The target was a DUF4177 domain-containing protein from Oscillatoriales.

Target sequence: MQKWEYLLAEASPYPFGDKLITIYINGKEWRQWKDKTLYELVNYLGNEGWELVAFSHNSKSDNNYLIFKRPKMTI

Starting antibody Fv, with heavy (HC) and light (LC) chains each numbered sequentially: VH: EVQLVESGGGLVQPGGSLRLSCAASGFSVLTKDMHWVRQAPGKGLEWVASIFVFIDDISYADSVKGRFTISADTSKNTAYLQMNSLRAEDTAVYYCARELEPSPTSPDRTYWGQGTLVTVSS VL: DIQMTQSPSSLSASVGDRVTITCRASQSIEDDLAWYQQKPGKAPKLLIYSASSLQSGVPSRFSGSRSGTDFTLTISSLQPEDFATYYCQQYYSKPFTFGQGTKVEIK

The two are predicted to dock like this:
Amino acid sequence: MQKWEYLLAEASPYPFGDKLITIYINGKEWRQWKDKTLYELVNYLGNEGWELVAFSHNSKSDNNYLIFKRPKMTI
Amino acid sequence: EVQLVESGGGLVQPGGSLRLSCAASGFSVLTKDMHWVRQAPGKGLEWVASIFVFIDDISYADSVKGRFTISADTSKNTAYLQMNSLRAEDTAVYYCARELEPSPTSPDRTYWGQGTLVTVSS
Amino acid sequence: DIQMTQSPSSLSASVGDRVTITCRASQSIEDDLAWYQQKPGKAPKLLIYSASSLQSGVPSRFSGSRSGTDFTLTISSLQPEDFATYYCQQYYSKPFTFGQGTKVEIK
Repeated sequence: MQKWEYLLAEASPYPFGDKLITIYINGKEWRQWKDKTLYELVNYLGNEGWELVAFSHNSKSDNNYLIFKRPKMTI
Repeated sequence: EVQLVESGGGLVQPGGSLRLSCAASGFSVLTKDMHWVRQAPGKGLEWVASIFVFIDDISYADSVKGRFTISADTSKNTAYLQMNSLRAEDTAVYYCARELEPSPTSPDRTYWGQGTLVTVSS
Repeated sequence: DIQMTQSPSSLSASVGDRVTITCRASQSIEDDLAWYQQKPGKAPKLLIYSASSLQSGVPSRFSGSRSGTDFTLTISSLQPEDFATYYCQQYYSKPFTFGQGTKVEIK
């Protein structure tokens, strides 16, 4: 039976652009992607085998939440 | 397995040039940031340059800006450091390294090569 | 640029001793600090990342901690193979910078 691992990304862009101010991956900030675009980050994660399965925008915090999955190694 | 093999070091006169190579195996240089770090004889470690090919993100230490150029050839899975206008203070063992900052998506993080010696002397 | 001030520059200790090495960052780097071990003629080896996380394959006698901008590497019971030079490295922002190193000598 196929099992999945998940990655939760929280990404906050600048108010008038597509470049990122902050990115958290599973609660840990990933500063390497500051000032990069969400498009670049999503394509990078796709190249690393992560499939985007959900996207949500929080209008109060202006944060974007993304959920990715990837095949998990069978135990 | 991940391996990094540096080459291209040697003896060169001040003002000269060398190109260092870092041949990578076990991963793609396209998707892992690559770094050069140097260590002068008997001294500590100094970060020199980095490249993250996937988004073409390149950075240099102030001590080498304008003289050194980092690049990569993904078809050869190799990173390069072109060193021009070499000075005596550039004498060091040059290491290439992968991922000097941890990636939350990779369980194996930092790898170093064994280094190549560059000696800048008359 | 973020300066990493590492102390002591050297120390001598006996097998079985508890050894503590410290690094202080010149500004906040959060937990973006790594500890390396380097033996003569060898490349650095990663011991600790994210200030306190043990790298796979590294003995549990190594540990790291943070208090504000002060970071500590502890070797709980020094072994003969632990004589080496130890470096801290910040990866909060480029240029990445290293401490000056601590040479650990076994008595």

Every structure and binding outcome below was computed, not measured.

The first candidate, HC F54W/D57L/P102G/T105I, was predicted to be beneficial for binding and became the best design so far. In CDR-H2, W54 kept phenylalanine's contacts with target N43, Y44 and N47 and added a hydrogen bond to the target E40 backbone. L57 gave up a salt bridge with target K36 to rest against target Q32. In CDR-H3, G102, like the proline, made no steady contact, while I105 reached beyond target L7 and W30 to L45 and E48. Greater nonpolar coverage may have helped, but no substitution was tested alone.

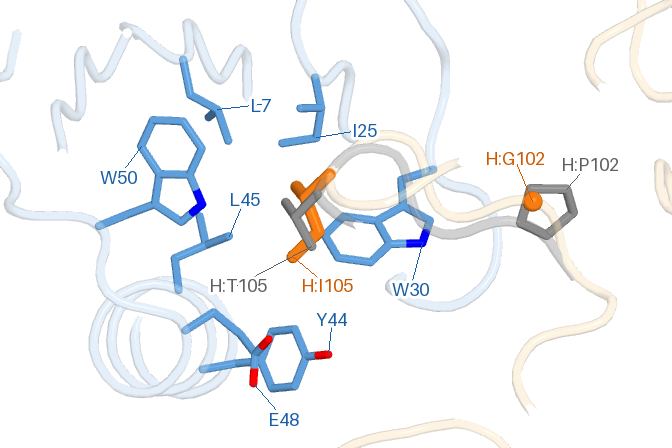
HC T105I and P102G near target L7, W30, L45 and E48, with old side chains gray, new ones orange and target residues blue. Only one of the repeated predictions is pictured each time, with dashes for its possible hydrogen bonds; some don't hold up in repeat predictions, and the text doesn't count them.

When HC F52Y and LC D31R were introduced, predicted binding was greatly weakened. HC F52, in CDR-H2, had lain against helical target residues Q32, W33 and Y44. Tyrosine hydrogen-bonded to Y44 but lost W33, perhaps a poor trade. LC 31, in CDR-L1, made no steady contact either way, although a positive charge could be unwelcome in a loop facing target K28 and R31.

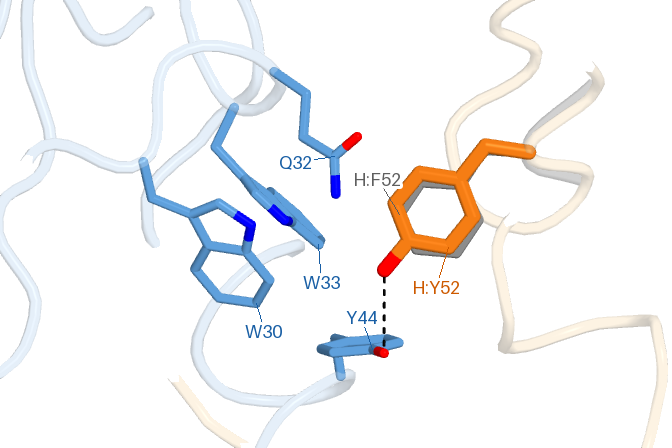
HC F52Y with target W30, Q32, W33 and Y44.

With HC F52M/W54S in place, the model fell far short of the best design so far and gave no reliable binding geometry. Both original rings had touched target Y44. Flexible methionine and small serine probably could not replace their broad, flat surfaces.

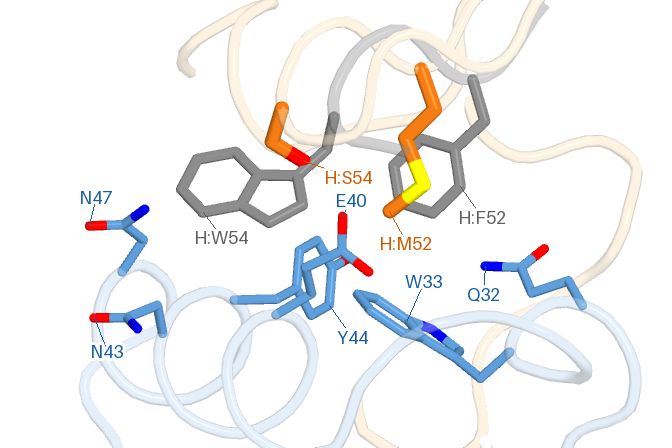
HC W54S and F52M with target W33, N43, Y44 and N47.

Engineered into the best design so far, HC F52P and LC D32E sharply loosened predicted binding, leaving the docking uncertain. Proline removed the aromatic ring and may have strained CDR-H2. LC D32 had formed salt bridges with target K28 and R31; glutamate kept the charge but would hold it farther from the backbone.

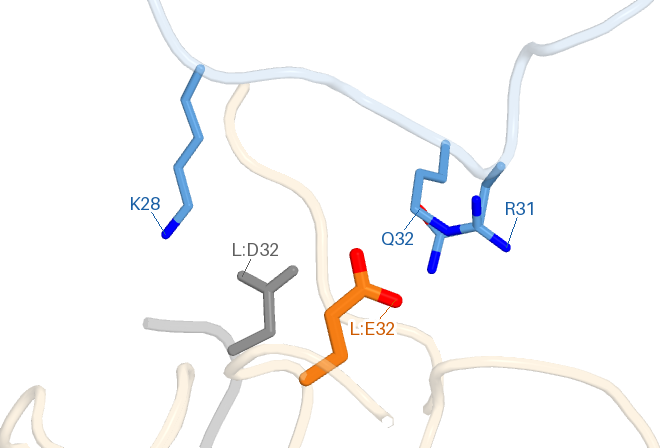
LC D32E with target K28, R31 and Q32.

For HC F52H/S103L/P104L with LC Y92L, the verdict was an impaired binder in the prediction. HC L103 made fuller contact with target W30 than serine had, but HC L104 lost proline's hold on target I25 and W30, and HC H52 only grazed target Y44. In CDR-L3, Y92 had rested against target R31 with a backbone hydrogen bond, whereas leucine merely brushed it. These losses apparently outweighed the gains.

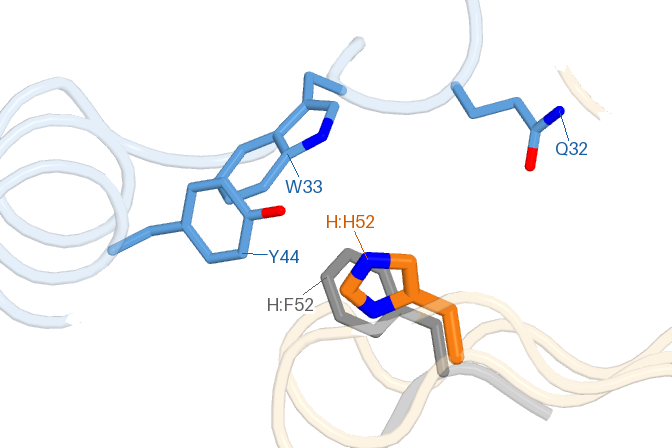
HC F52H with target Q32, W33 and Y44.

HC I55K with LC Y92L was predicted to be highly detrimental, and no dependable complex emerged. HC I55 had nestled among target Q32, W33 and K36, with a backbone hydrogen bond to K36. Lysine there would put like charges together, possibly compounding the loss of the LC tyrosine beside target R31.

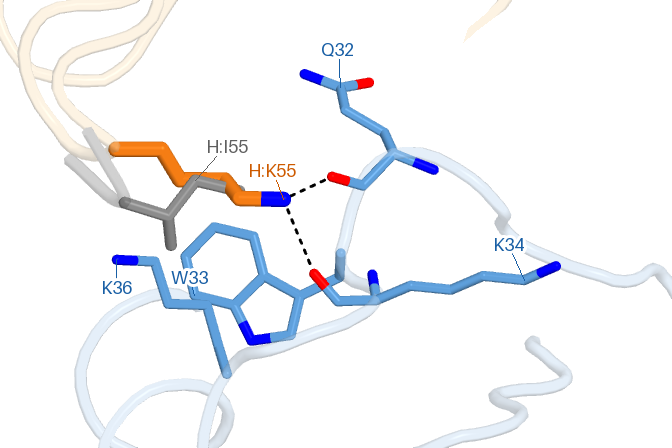
HC I55K with target Q32, W33, K34 and K36.

Introducing HC P104R and LC Y92E weakened computed binding severely, and the antibody could not be placed with confidence. Arginine replaced a compact ring suited to nonpolar target I25 and W30. Glutamate might have been expected to pair with target R31, but any such attraction did not rescue the combination.

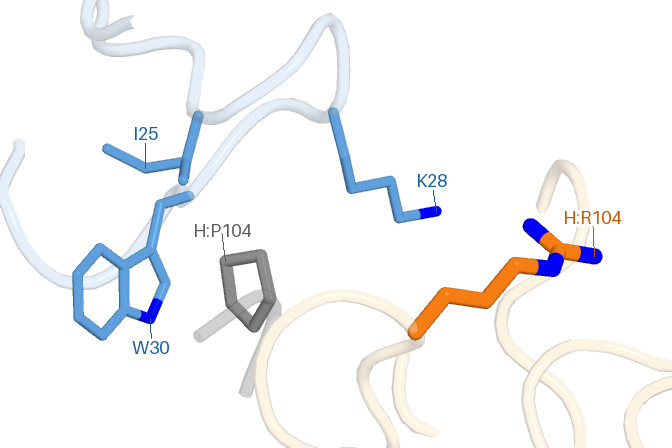
HC P104R laid onto the earlier design's pose, with target I25, K28 and W30.

Carrying HC F52T/E101N, the binder appeared in the model to underperform the best design so far by a wide margin, with no trustworthy pose. HC E101, in CDR-H3, had only skimmed target Q32. The likelier cause was therefore threonine, too short to span target Q32, W33 and Y44 as phenylalanine had.

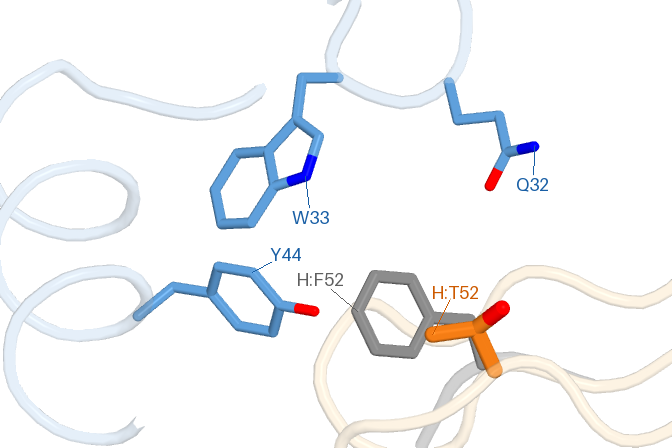
HC F52T with target Q32, W33 and Y44.

HC S103T/P104Y/I105F with LC D31Y loosened predicted binding markedly, and the pose shifted. HC Y104 met target K28 instead of I25 and W30. HC F105 retained target L7, W30 and L45 and exchanged E48 for Y44, while HC T103 and LC Y31 made no steady contact. The bulkier CDR-H3 tip may not have fitted the original position.

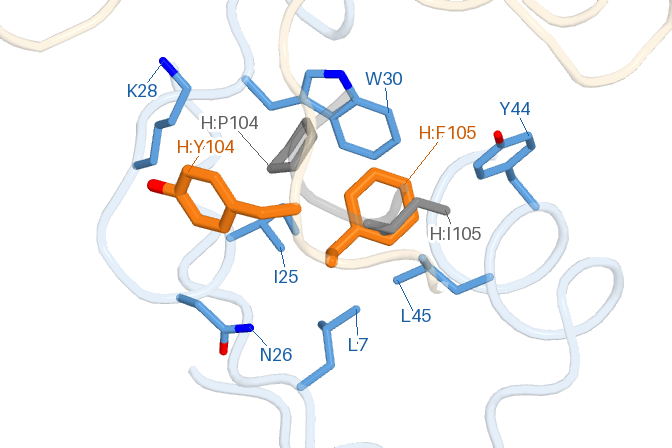
HC I105F and P104Y with target L7, I25, K28, W30, Y44 and L45.

The candidate combining HC E101Q/S103R and LC D32K/Y92Q was predicted to be a much poorer binder, with an unresolved docking position. The HC residues had made only glancing contacts, but both LC residues had engaged target R31. LC D32K plausibly turned attraction to target K28 and R31 into repulsion.

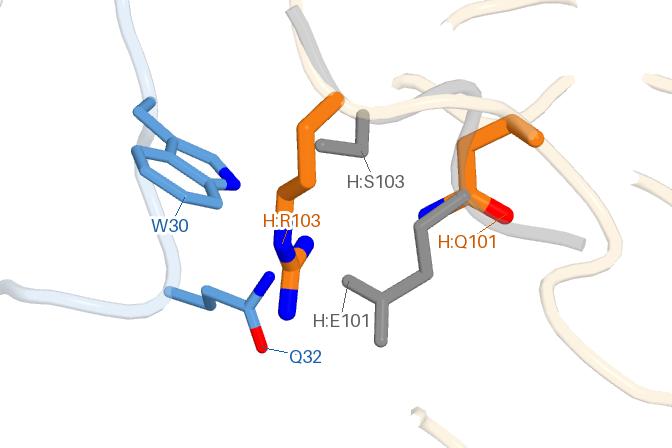
HC S103R and E101Q laid onto the earlier design's pose, with target W30 and Q32.

For predicted binding, HC D33Y/F52W/L57W with LC Y92L was strongly detrimental. HC W52 kept phenylalanine's partners and added target W30, HC W57 still met target Q32, and HC Y33, in CDR-H1, newly grazed Q32. LC L92 again largely let go of target R31. These contacts did not explain so large a drop.

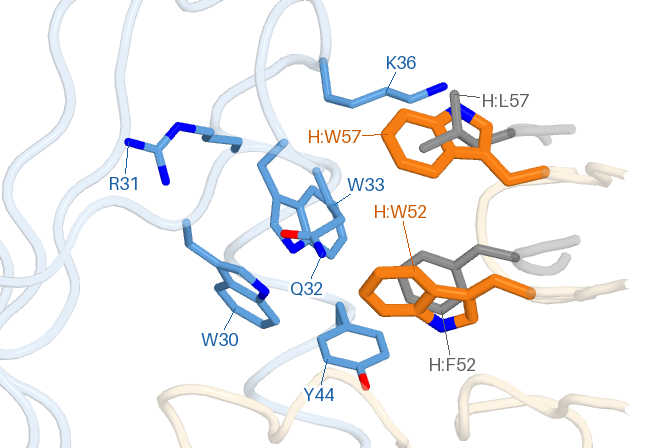
HC F52W and L57W with target W30, Q32, W33 and Y44.

When HC T31L/S103T/P104G and LC Y92G were introduced, modelled binding was much weaker and the arrangement of the complex was uncertain. HC T31, in CDR-H1, had sat against target Y44 with a backbone hydrogen bond. The glycines removed side chains that had covered target I25, W30 and R31, and may also have made their loops floppier.

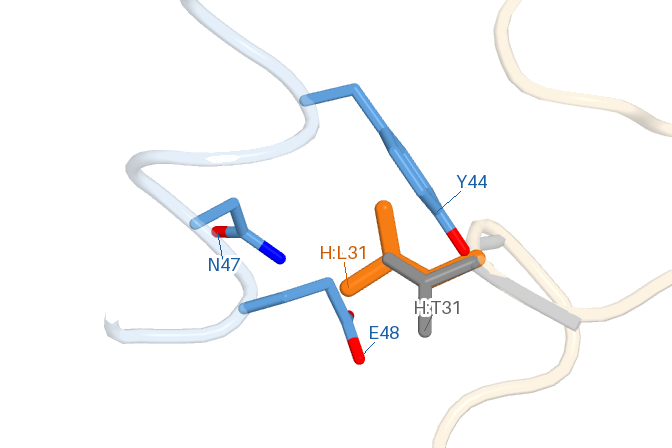
HC T31L laid onto the earlier design's pose, with target Y44, N47 and E48.

With HC K32H/L57D/E101G and LC E30D in place, the binder was predicted roughly to match the best design so far, and was not kept. HC H32 lost lysine's salt bridge with target E48, LC D30 lost glutamate's bridges with target K28 and R31, and HC G101 made no steady contact. New hydrogen bonds may have compensated: HC D57 and D33 bonded to target Q32, and HC T31 to target E48.

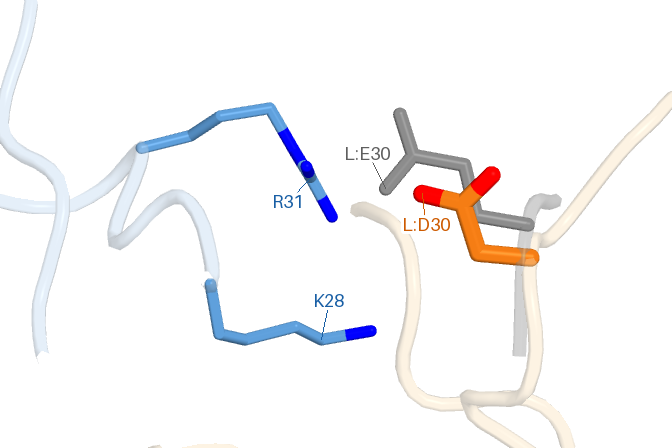
LC E30D with target K28 and R31.

Engineered into the best design so far, HC E101G/D108G tightened predicted binding and was carried forward. Neither CDR-H3 glycine touched the target steadily, and the acids had made little or no contact, so the effect was probably indirect. HC S103 settled against target W30, and HC T31 regained its hydrogen bond to target E48. HC I105 left target L7, L45 and E48 and now lay against I25, W30 and Y44. Added flexibility or reduced negative charge may have let the loop reseat.

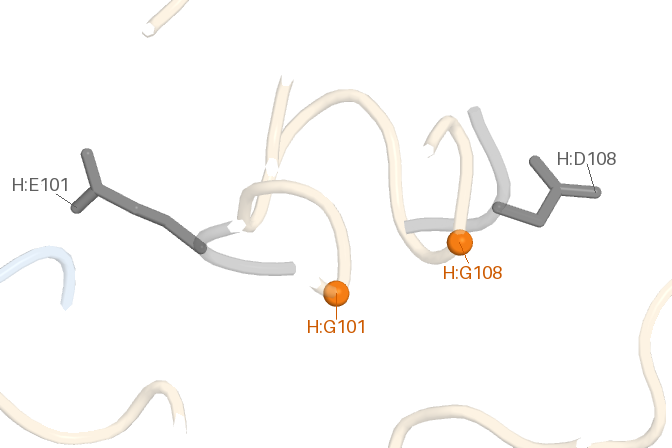
HC E101G and D108G, with the old binder laid onto the new pose and no target residue close enough to draw.

For HC I55L/L57M/I105H with LC Y92M, the computed verdict was a badly impaired binder, without a credible pose. All these positions had touched the target. Leucine changed the branching next to target W33, histidine brought polarity to target I25 and W30, and the methionines replaced side chains against target Q32 and R31. The individual effects could not be separated.

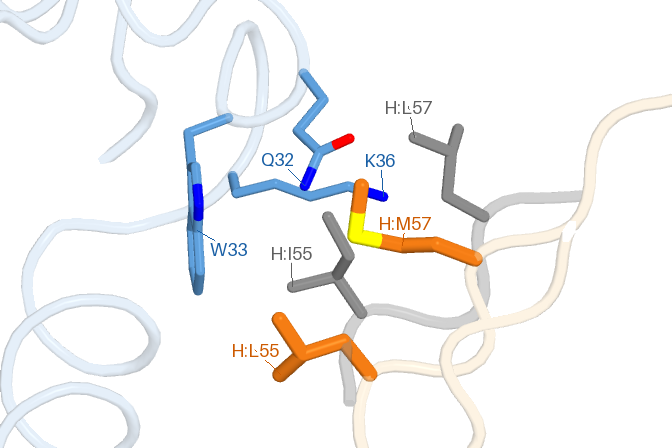
HC I55L and L57M laid onto the earlier design's pose, with target Q32, W33 and K36.

HC K32R/D33E with LC E30D/K94Y was predicted to be beneficial and was kept. HC R32 preserved the salt bridge with target E48 and added a hydrogen bond to target Y44. LC Y94, in CDR-L3, lay against target Q32 and hydrogen-bonded to it, where lysine had only grazed it. HC E33 remained marginal, and LC D30 bridged to target R31 but not K28, still near the like charge of target E29. The arginine and tyrosine were plausible contributors, though neither was isolated.

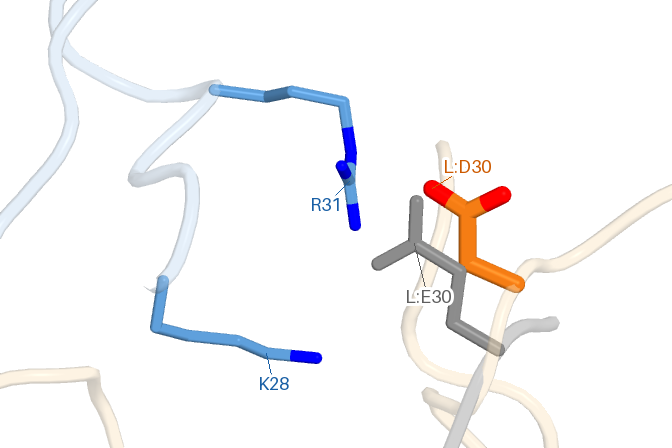
LC E30D with target K28 and R31.

This candidate was the best overall, with a confidently modelled interface and far better predicted binding than the start. It carried HC K32R/D33E/F54W/D57L/E101G/P102G/T105I/D108G and LC E30D/K94Y.

Final sequence: VH: EVQLVESGGGLVQPGGSLRLSCAASGFSVLTREMHWVRQAPGKGLEWVASIFVWIDLISYADSVKGRFTISADTSKNTAYLQMNSLRAEDTAVYYCARELGGSPISPGRTYWGQGTLVTVSS VL: DIQMTQSPSSLSASVGDRVTITCRASQSIDDDLAWYQQKPGKAPKLLIYSASSLQSGVPSRFSGSRSGTDFTLTISSLQPEDFATYYCQQYYSYPFTFGQGTKVEIK

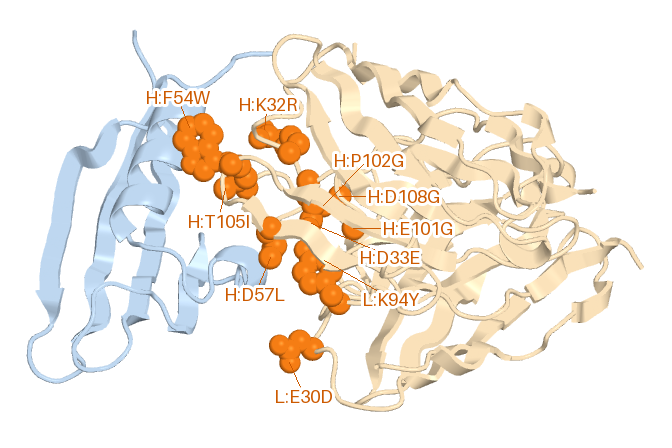
The whole final complex, with the target pale blue, the binder pale orange and side chains that differ from the start as orange spheres.

Taken together, the predictions favored aromatic and nonpolar cover over target W30, W33 and Y44, with complementary charges at the edges. That meant phenylalanine at HC 52, a large ring at HC 54, isoleucine at HC 55 and 105, and compact proline at HC 104. Target E48 suited HC T31 and a positive side chain at HC 32, while target K28 and R31 suited acids at LC 30 and 32. Tyrosines at LC 92 and 94 served target R31 and Q32, and glycines at HC 101, 102 and 108 accompanied gains without steady contacts of their own.

The predictions argued against positive charge facing target K28, R31 or K36, and against large aromatics at the CDR-H3 tip. Every candidate that replaced HC F52, I55 or P104, or LC D32 or Y92, fared worse. Those substitutions always came with others, so the case for preserving each residue remained an inference.